Side-chain substitutions in a minibinder against a TM2 domain-containing protein

The target is a TM2 domain-containing protein from Lactobacillales, or possibly one domain of it. Its site is mostly helical and includes nonpolar, hydroxyl-bearing and charged side chains.

Target sequence: MNEKKINKHIFVWVGNFLVGHFGVDRFMRGQIGMGIFKLLCNWMTFGIWSLTDWIISLVKAYSTYNDTEDITFIDGKYSR

Starting minibinder, 80 residues: GGELPVFPTSIIIKDTEDDYADLIADSKEILADPKVSKKKKADHRKLLSIIKHLISLLYQMRDAFAEYGVAGWIYFANAQ

Structure prediction before any mutation:
Amino acid sequence: MNEKKINKHIFVWVGNFLVGHFGVDRFMRGQIGMGIFKLLCNWMTFGIWSLTDWIISLVKAYSTYNDTEDITFIDGKYSR
Amino acid sequence: GGELPVFPTSIIIKDTEDDYADLIADSKEILADPKVSKKKKADHRKLLSIIKHLISLLYQMRDAFAEYGVAGWIYFANAQ
């Protein structure tokens, strides 16, 4: 079981918005394989994969995790 | 399926769809809460609709590549 904790603002705006195209958001989640897949394959989706992940992270950070400053990932999945 | 396609697109879409499924479950509580404003509920529904549409686009792109472009996609990728 792998637990990763990261500031929600950094995850959304740096990990997803700025460098999400390179899979950094997935590396921050502890999903190394998925991050490598995103780095190699996101261009085939014309960036739609990274856009989808970013919007999901927005809703997670500012709705689901509105009561905390950190998002916790358990085995690469949002804890809630 | 025992062996996944050469391209990881099915894996990436399912992983992203799982994150979205968690958002849908969470949104039922948010949309049912009478303390949440009508505007906030409407914005929340709009973001979920956008994510749903983006995931649908990812599936359509996967299906298009599977039907028309596995060999062509490999050639295109190798030419990069």

All structures and effects on binding are computed by a model rather than measured. Each variant makes one substitution in the running best, initially the starting design, and is compared with it. Residues belong to the binder unless identified as the target's.

Problem: What does A77W do in helix 3?

Solution: It is predicted to be tolerated, with no real change. Ala77 has no consistent contact, whereas tryptophan rests against target Phe46 and Ile48. The added packing brings no evident benefit, so alanine stays.

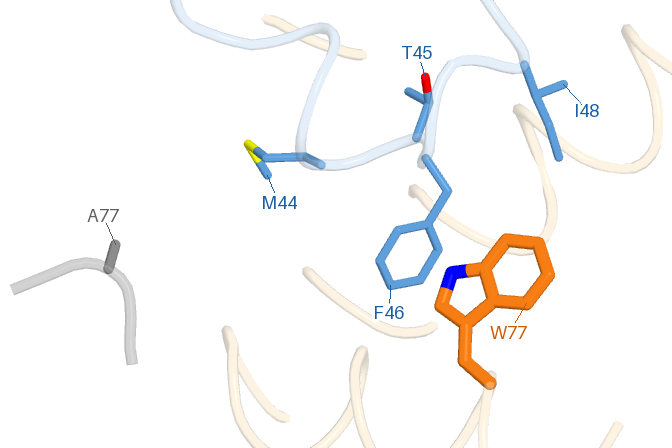
A77W near target Phe46 and Ile48, with the old binder laid onto the new pose, the old side chain gray, the new one orange and target residues blue. Throughout, dashed lines are the polar contacts of just the one model drawn; the description keeps to bonds found in a majority of the models.

Problem: How does D18H fare in helix 1?

Solution: The prediction is neutral. Asp18 forms a salt bridge with target Lys77, while histidine simply lies against it, and Thr16 loses its hydrogen bonds to target Arg26 and Trp49. These links appear dispensable, but the starting design remains the running best.

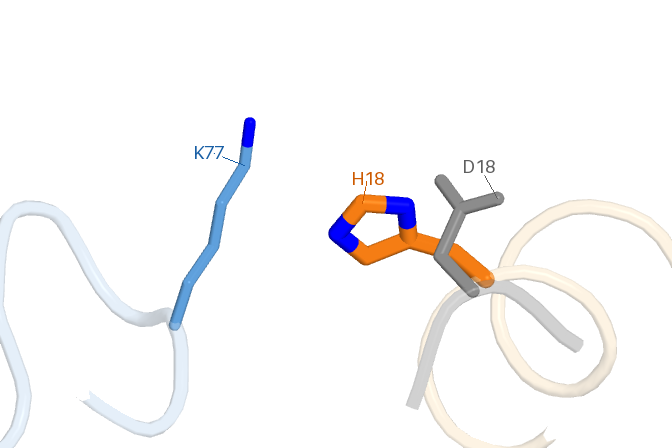
D18H beside target Lys77.

Problem: What follows from L54N in helix 2?

Solution: This substitution is predicted to be advantageous. Leu54 touches target Ile48, Leu51 and Thr52. Asparagine gives up the leucine contact, keeps the others and hydrogen-bonds to the threonine, so an amide may suit that hydroxyl better than a hydrocarbon does. Among other shifts, Asp26 gains a salt bridge to target Lys60, Ile11 meets target Phe37, and Thr16 again loses its hydrogen bonds. L54N is carried forward.

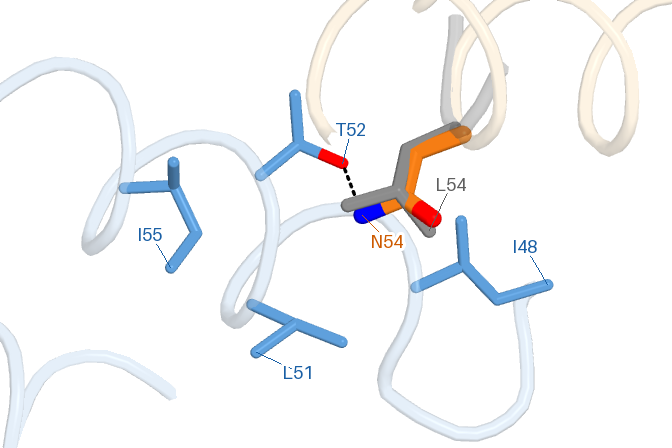
L54N among target Ile48, Leu51, Thr52 and Ile55.

Problem: What is the effect of F76V in helix 3?

Solution: It is predicted to be damaging. The Phe76 ring lies against target Phe46 and Ile48, but valine makes no lasting contact and the binder shifts on the target. The smaller side chain probably cannot reach this nonpolar patch. Phe76 is kept.

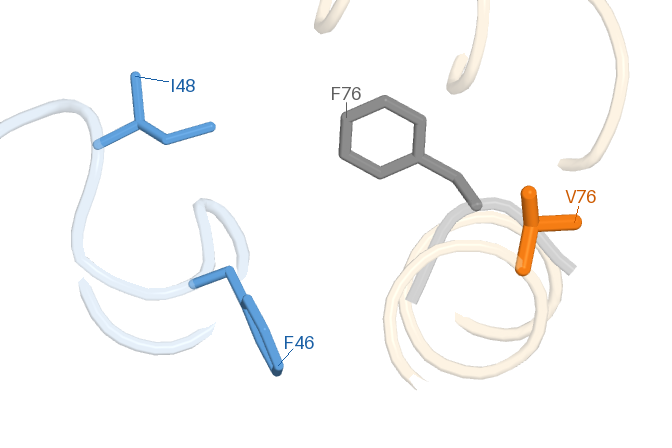
F76V with target Phe46 and Ile48.

Problem: How does the design respond to I51W in helix 2?

Solution: Severe damage is predicted. Ile51 nestles against target Ile55 and Ile56, whereas the tryptophan variant cannot be placed reliably, leaving its contacts unknown. A plausible inference is that the bulky indole does not fit between the helices. Ile51 stays.

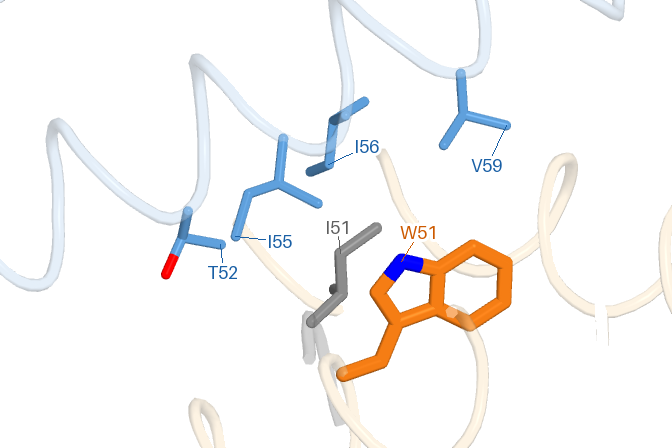
I51W with target Thr52, Ile55, Ile56 and Val59.

Problem: What happens with I30Y in helix 1?

Solution: The variant is predicted to be advantageous. Ile30 contacts target Ser63 and Thr64, and tyrosine contacts only the serine, which alone does not explain the gain. The benefit may be indirect: Asp22 gains a salt bridge to target Lys60, Asp26 hydrogen-bonds to target Thr64 and Asp19 meets target Ile56, although His44 loses a hydrogen bond to target Ser63. The running best becomes L54N+I30Y.

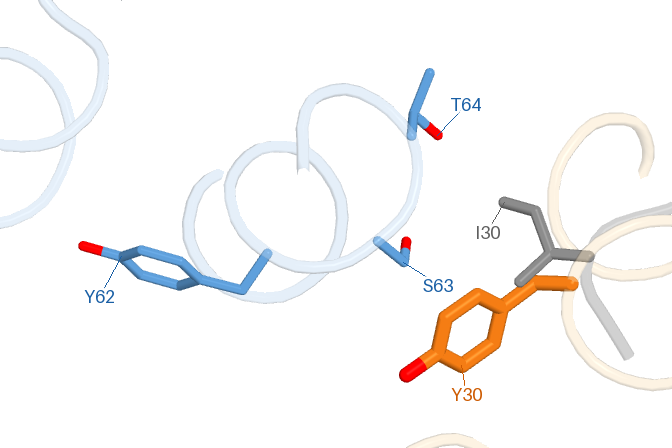
I30Y near target Tyr62, Ser63 and Thr64.

Problem: What does L58S do in helix 2?

Solution: It is predicted to be strongly damaging. Leu58 sits against target Thr45 and Ile48, while serine only grazes the isoleucine. A small polar group probably leaves this largely nonpolar surface poorly covered. The recently gained links from Asp22 and Asp26 also disappear, and Leu58 is retained.

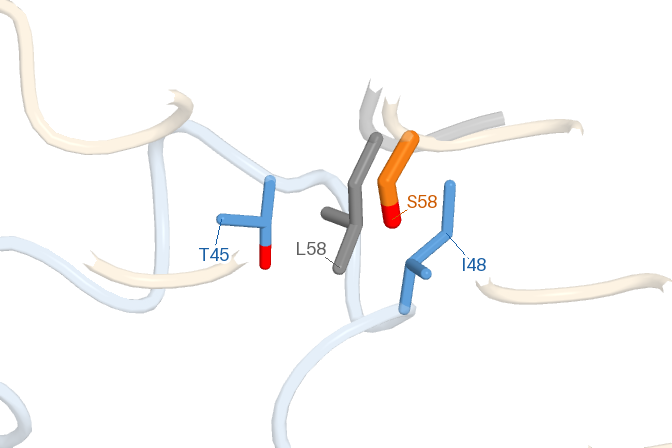
L58S beside target Thr45 and Ile48.

Problem: How does D22W fare in helix 1?

Solution: A damaging effect is predicted. The salt bridge from Asp22 to target Lys60 gives way to tryptophan contacts with target Arg80, including a hydrogen bond to its backbone. Touching the end of the target chain seems a poor exchange for the charge pair, so Asp22 stays.

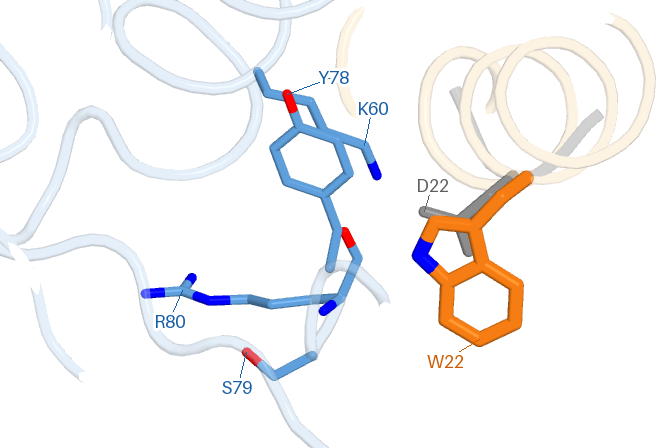
D22W with target Lys60, Tyr78, Ser79 and Arg80.

Problem: What comes of L23I in helix 1?

Solution: It is predicted to be damaging. Both isomers contact target Ile56, Val59 and Lys60, so their partners do not explain the difference. Branching nearer the backbone may disturb the neighbors, since Asp22 loses its salt bridge and His44 parts from target Val59. Leucine is kept.

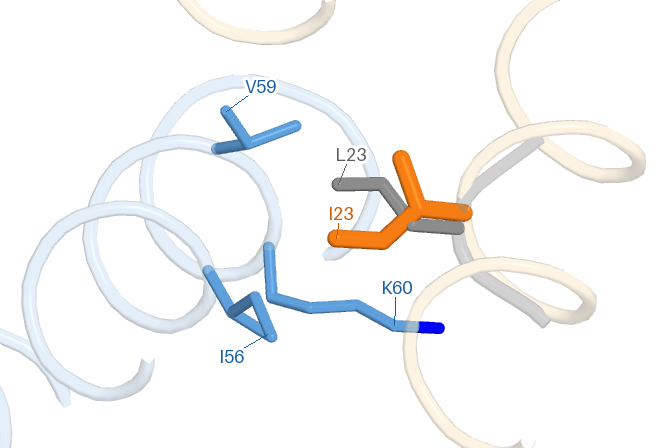
L23I among target Ile56, Val59 and Lys60.

Problem: What is the effect of D15M in helix 1?

Solution: This variant is predicted to be damaging. Asp15 forms a salt bridge with target Arg26 and touches target Met34, but lies near the like charge of target Asp53. Methionine keeps only the contact with target Met34. Losing the bridge apparently outweighs any relief from repulsion, and Asp15 stays.

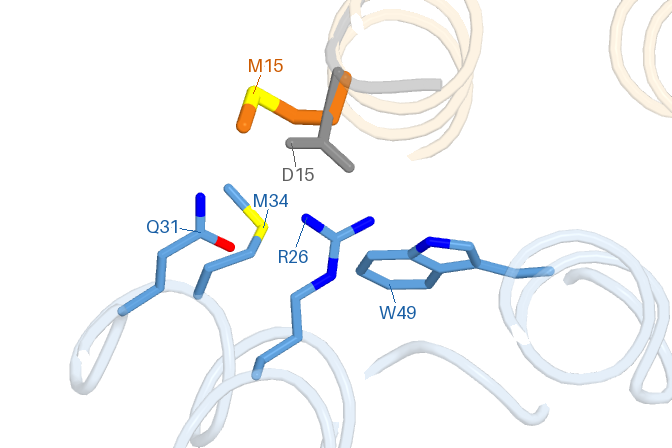
D15M near target Arg26, Gln31, Met34 and Trp49.

Problem: How does the design respond to I11L in helix 1?

Solution: The substitution is predicted to be damaging. Ile11 leans on target Phe37, whereas leucine merely brushes target Met34. Pro8 also parts from target Met44, and Met61 from target Phe46. Since the isomers are similarly hydrophobic, shape is the likely cause. Ile11 remains.

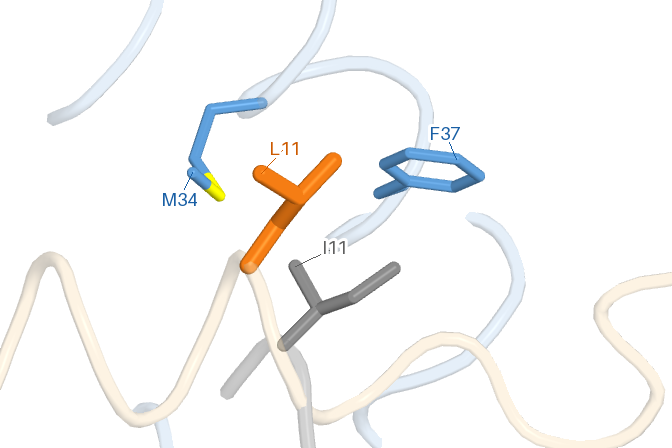
I11L with target Met34 and Phe37.

Problem: What happens with D19F in helix 1?

Solution: It is predicted to be highly damaging. Asp19, though near target Asp53, forms a salt bridge with target Arg29 and touches target Ile56 and Tyr78. Phenylalanine only lies against the arginine, and Pro8 loses contact with target Cys41 and Met44. Lost charge and added bulk may both contribute, and this variant cannot separate them. Asp19 is kept.

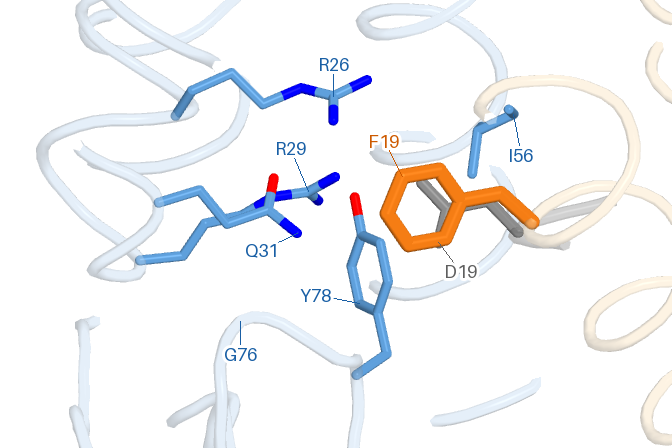
D19F among target Arg26, Arg29, Ile56 and Tyr78.

Problem: What does D15N do in helix 1?

Solution: The predicted effect is damaging. Asparagine still touches target Met34, but a hydrogen bond replaces the salt bridge to target Arg26. Because this close match in size falls short, as methionine does, the negative charge itself probably matters. Asp15 again stays.

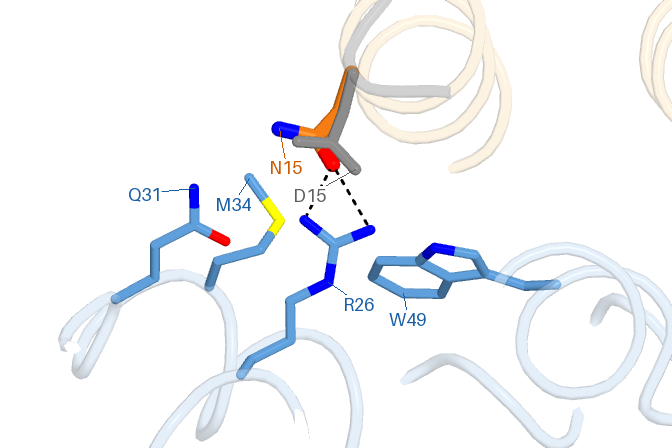
D15N near target Arg26, Gln31, Met34 and Trp49.

Problem: How does P8M fare in helix 1?

Solution: It is predicted to be strongly advantageous. Proline and methionine both contact target Phe37, Cys41 and Met44, but the longer, flexible side chain may fill this nonpolar patch better. Removing proline also frees the backbone, which might let the binder settle differently. Phe65 takes over from Phe7 against target Met44, and Phe76 gains contact with target Ile48. The running best becomes L54N+I30Y+P8M.

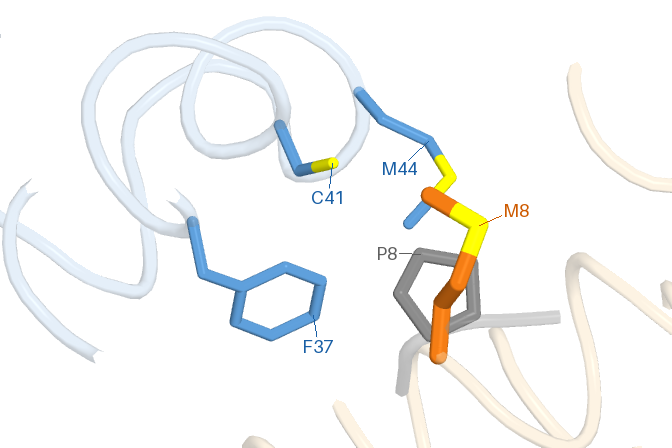
P8M beside target Phe37, Cys41 and Met44.

Problem: What follows from A77T in helix 3?

Solution: The variant is predicted to be tolerated, about level with the running best. Alanine now touches target Phe46, and threonine does the same, while Trp73 loses a hydrogen bond to the backbone of target Met44. As with tryptophan earlier, the position seems permissive. Ala77 stays.

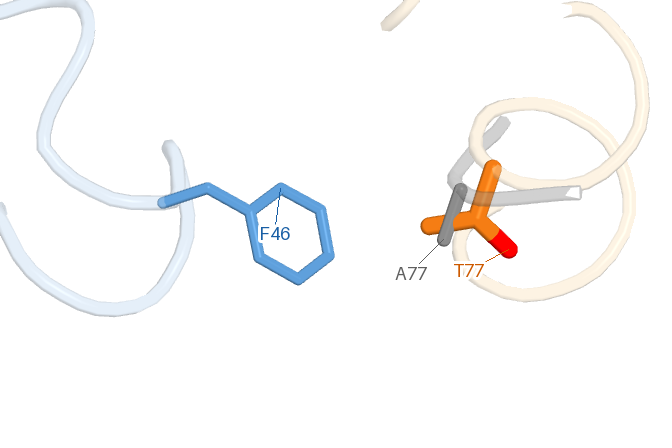
A77T with target Phe46.

Problem: What is the effect of T16I in helix 1?

Solution: It is predicted to be tolerated, without gain. Thr16 only skims target Trp49, Thr52 and Ile56, whereas isoleucine makes fuller contact with the tryptophan and threonine. The contacts do not explain why this brings no benefit. Thr16 is retained.

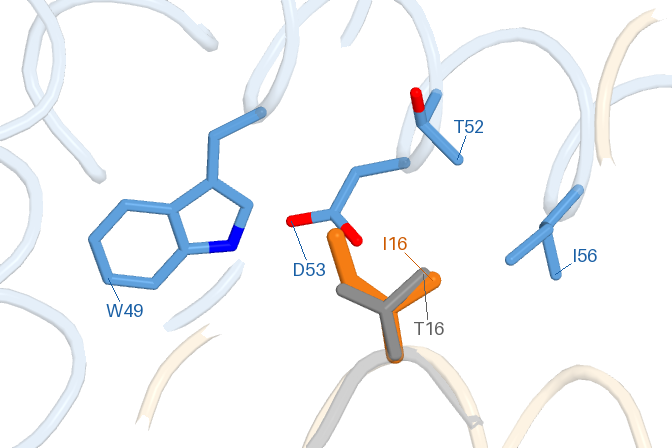
T16I among target Trp49, Thr52, Asp53 and Ile56.

Problem: What comes of M61R in helix 2?

Solution: A severely damaging effect is predicted. Met61 covers target Thr45 and Phe46, while arginine makes only glancing contact with target Met44. Trp73 loses its hydrogen bond, and Phe76 parts from target Ile48. A charged group is probably costly to bury on this mostly nonpolar surface, and Met61 stays.

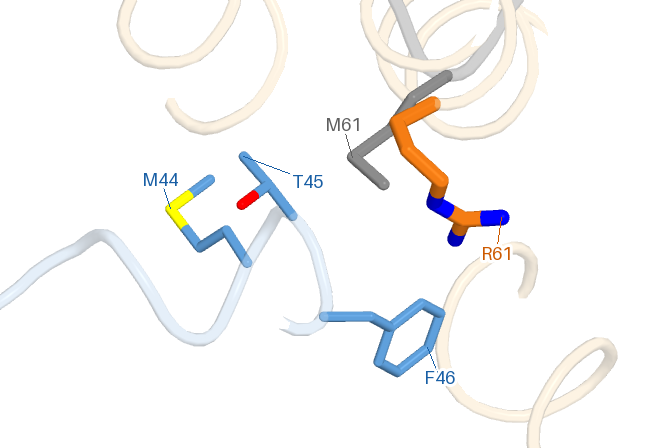
M61R near target Met44, Thr45 and Phe46.

The best design overall is P8M+I30Y+L54N. Its interface is modelled with confidence, and the combination is predicted to be strongly advantageous over the start.

Final sequence: GGELPVFMTSIIIKDTEDDYADLIADSKEYLADPKVSKKKKADHRKLLSIIKHNISLLYQMRDAFAEYGVAGWIYFANAQ

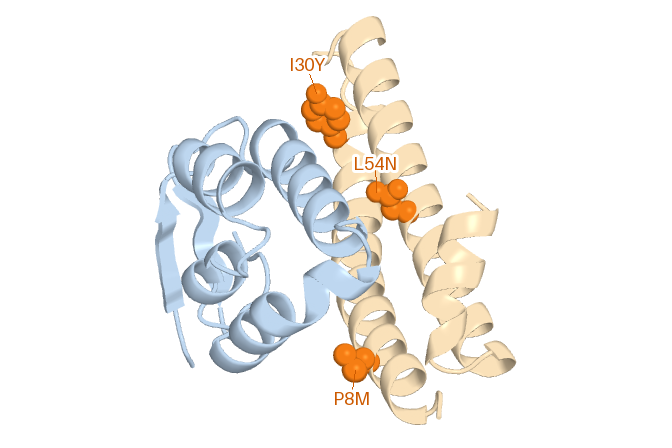
The final complex, with the target pale blue, the binder pale orange and the side chains changed by P8M+I30Y+L54N as orange spheres.

The predictions favor a binder that covers the target's nonpolar surface with well-fitted hydrophobic side chains. Met8 and Ile11 serve the patch around target Phe37. Leu58, Met61 and Phe76 cover target Thr45, Phe46 and Ile48, while Leu23 and Ile51 meet the stretch from target Ile55 to Val59.

At the polar parts of the site, they favor aspartates at binder positions 15, 19 and 22, facing target Arg26, Arg29 and Lys60 respectively. They also favor Asn54 as a hydrogen-bond partner for target Thr52, and Tyr30 beside target Ser63. Binder positions 16, 18 and 77 accept the substitutions tried.

The changes to avoid, by these predictions, are replacing those three aspartates with uncharged residues, shrinking Leu58 or Phe76, putting a bulky ring at position 51, placing a positive charge at 61, and exchanging leucine and isoleucine at 11 or 23.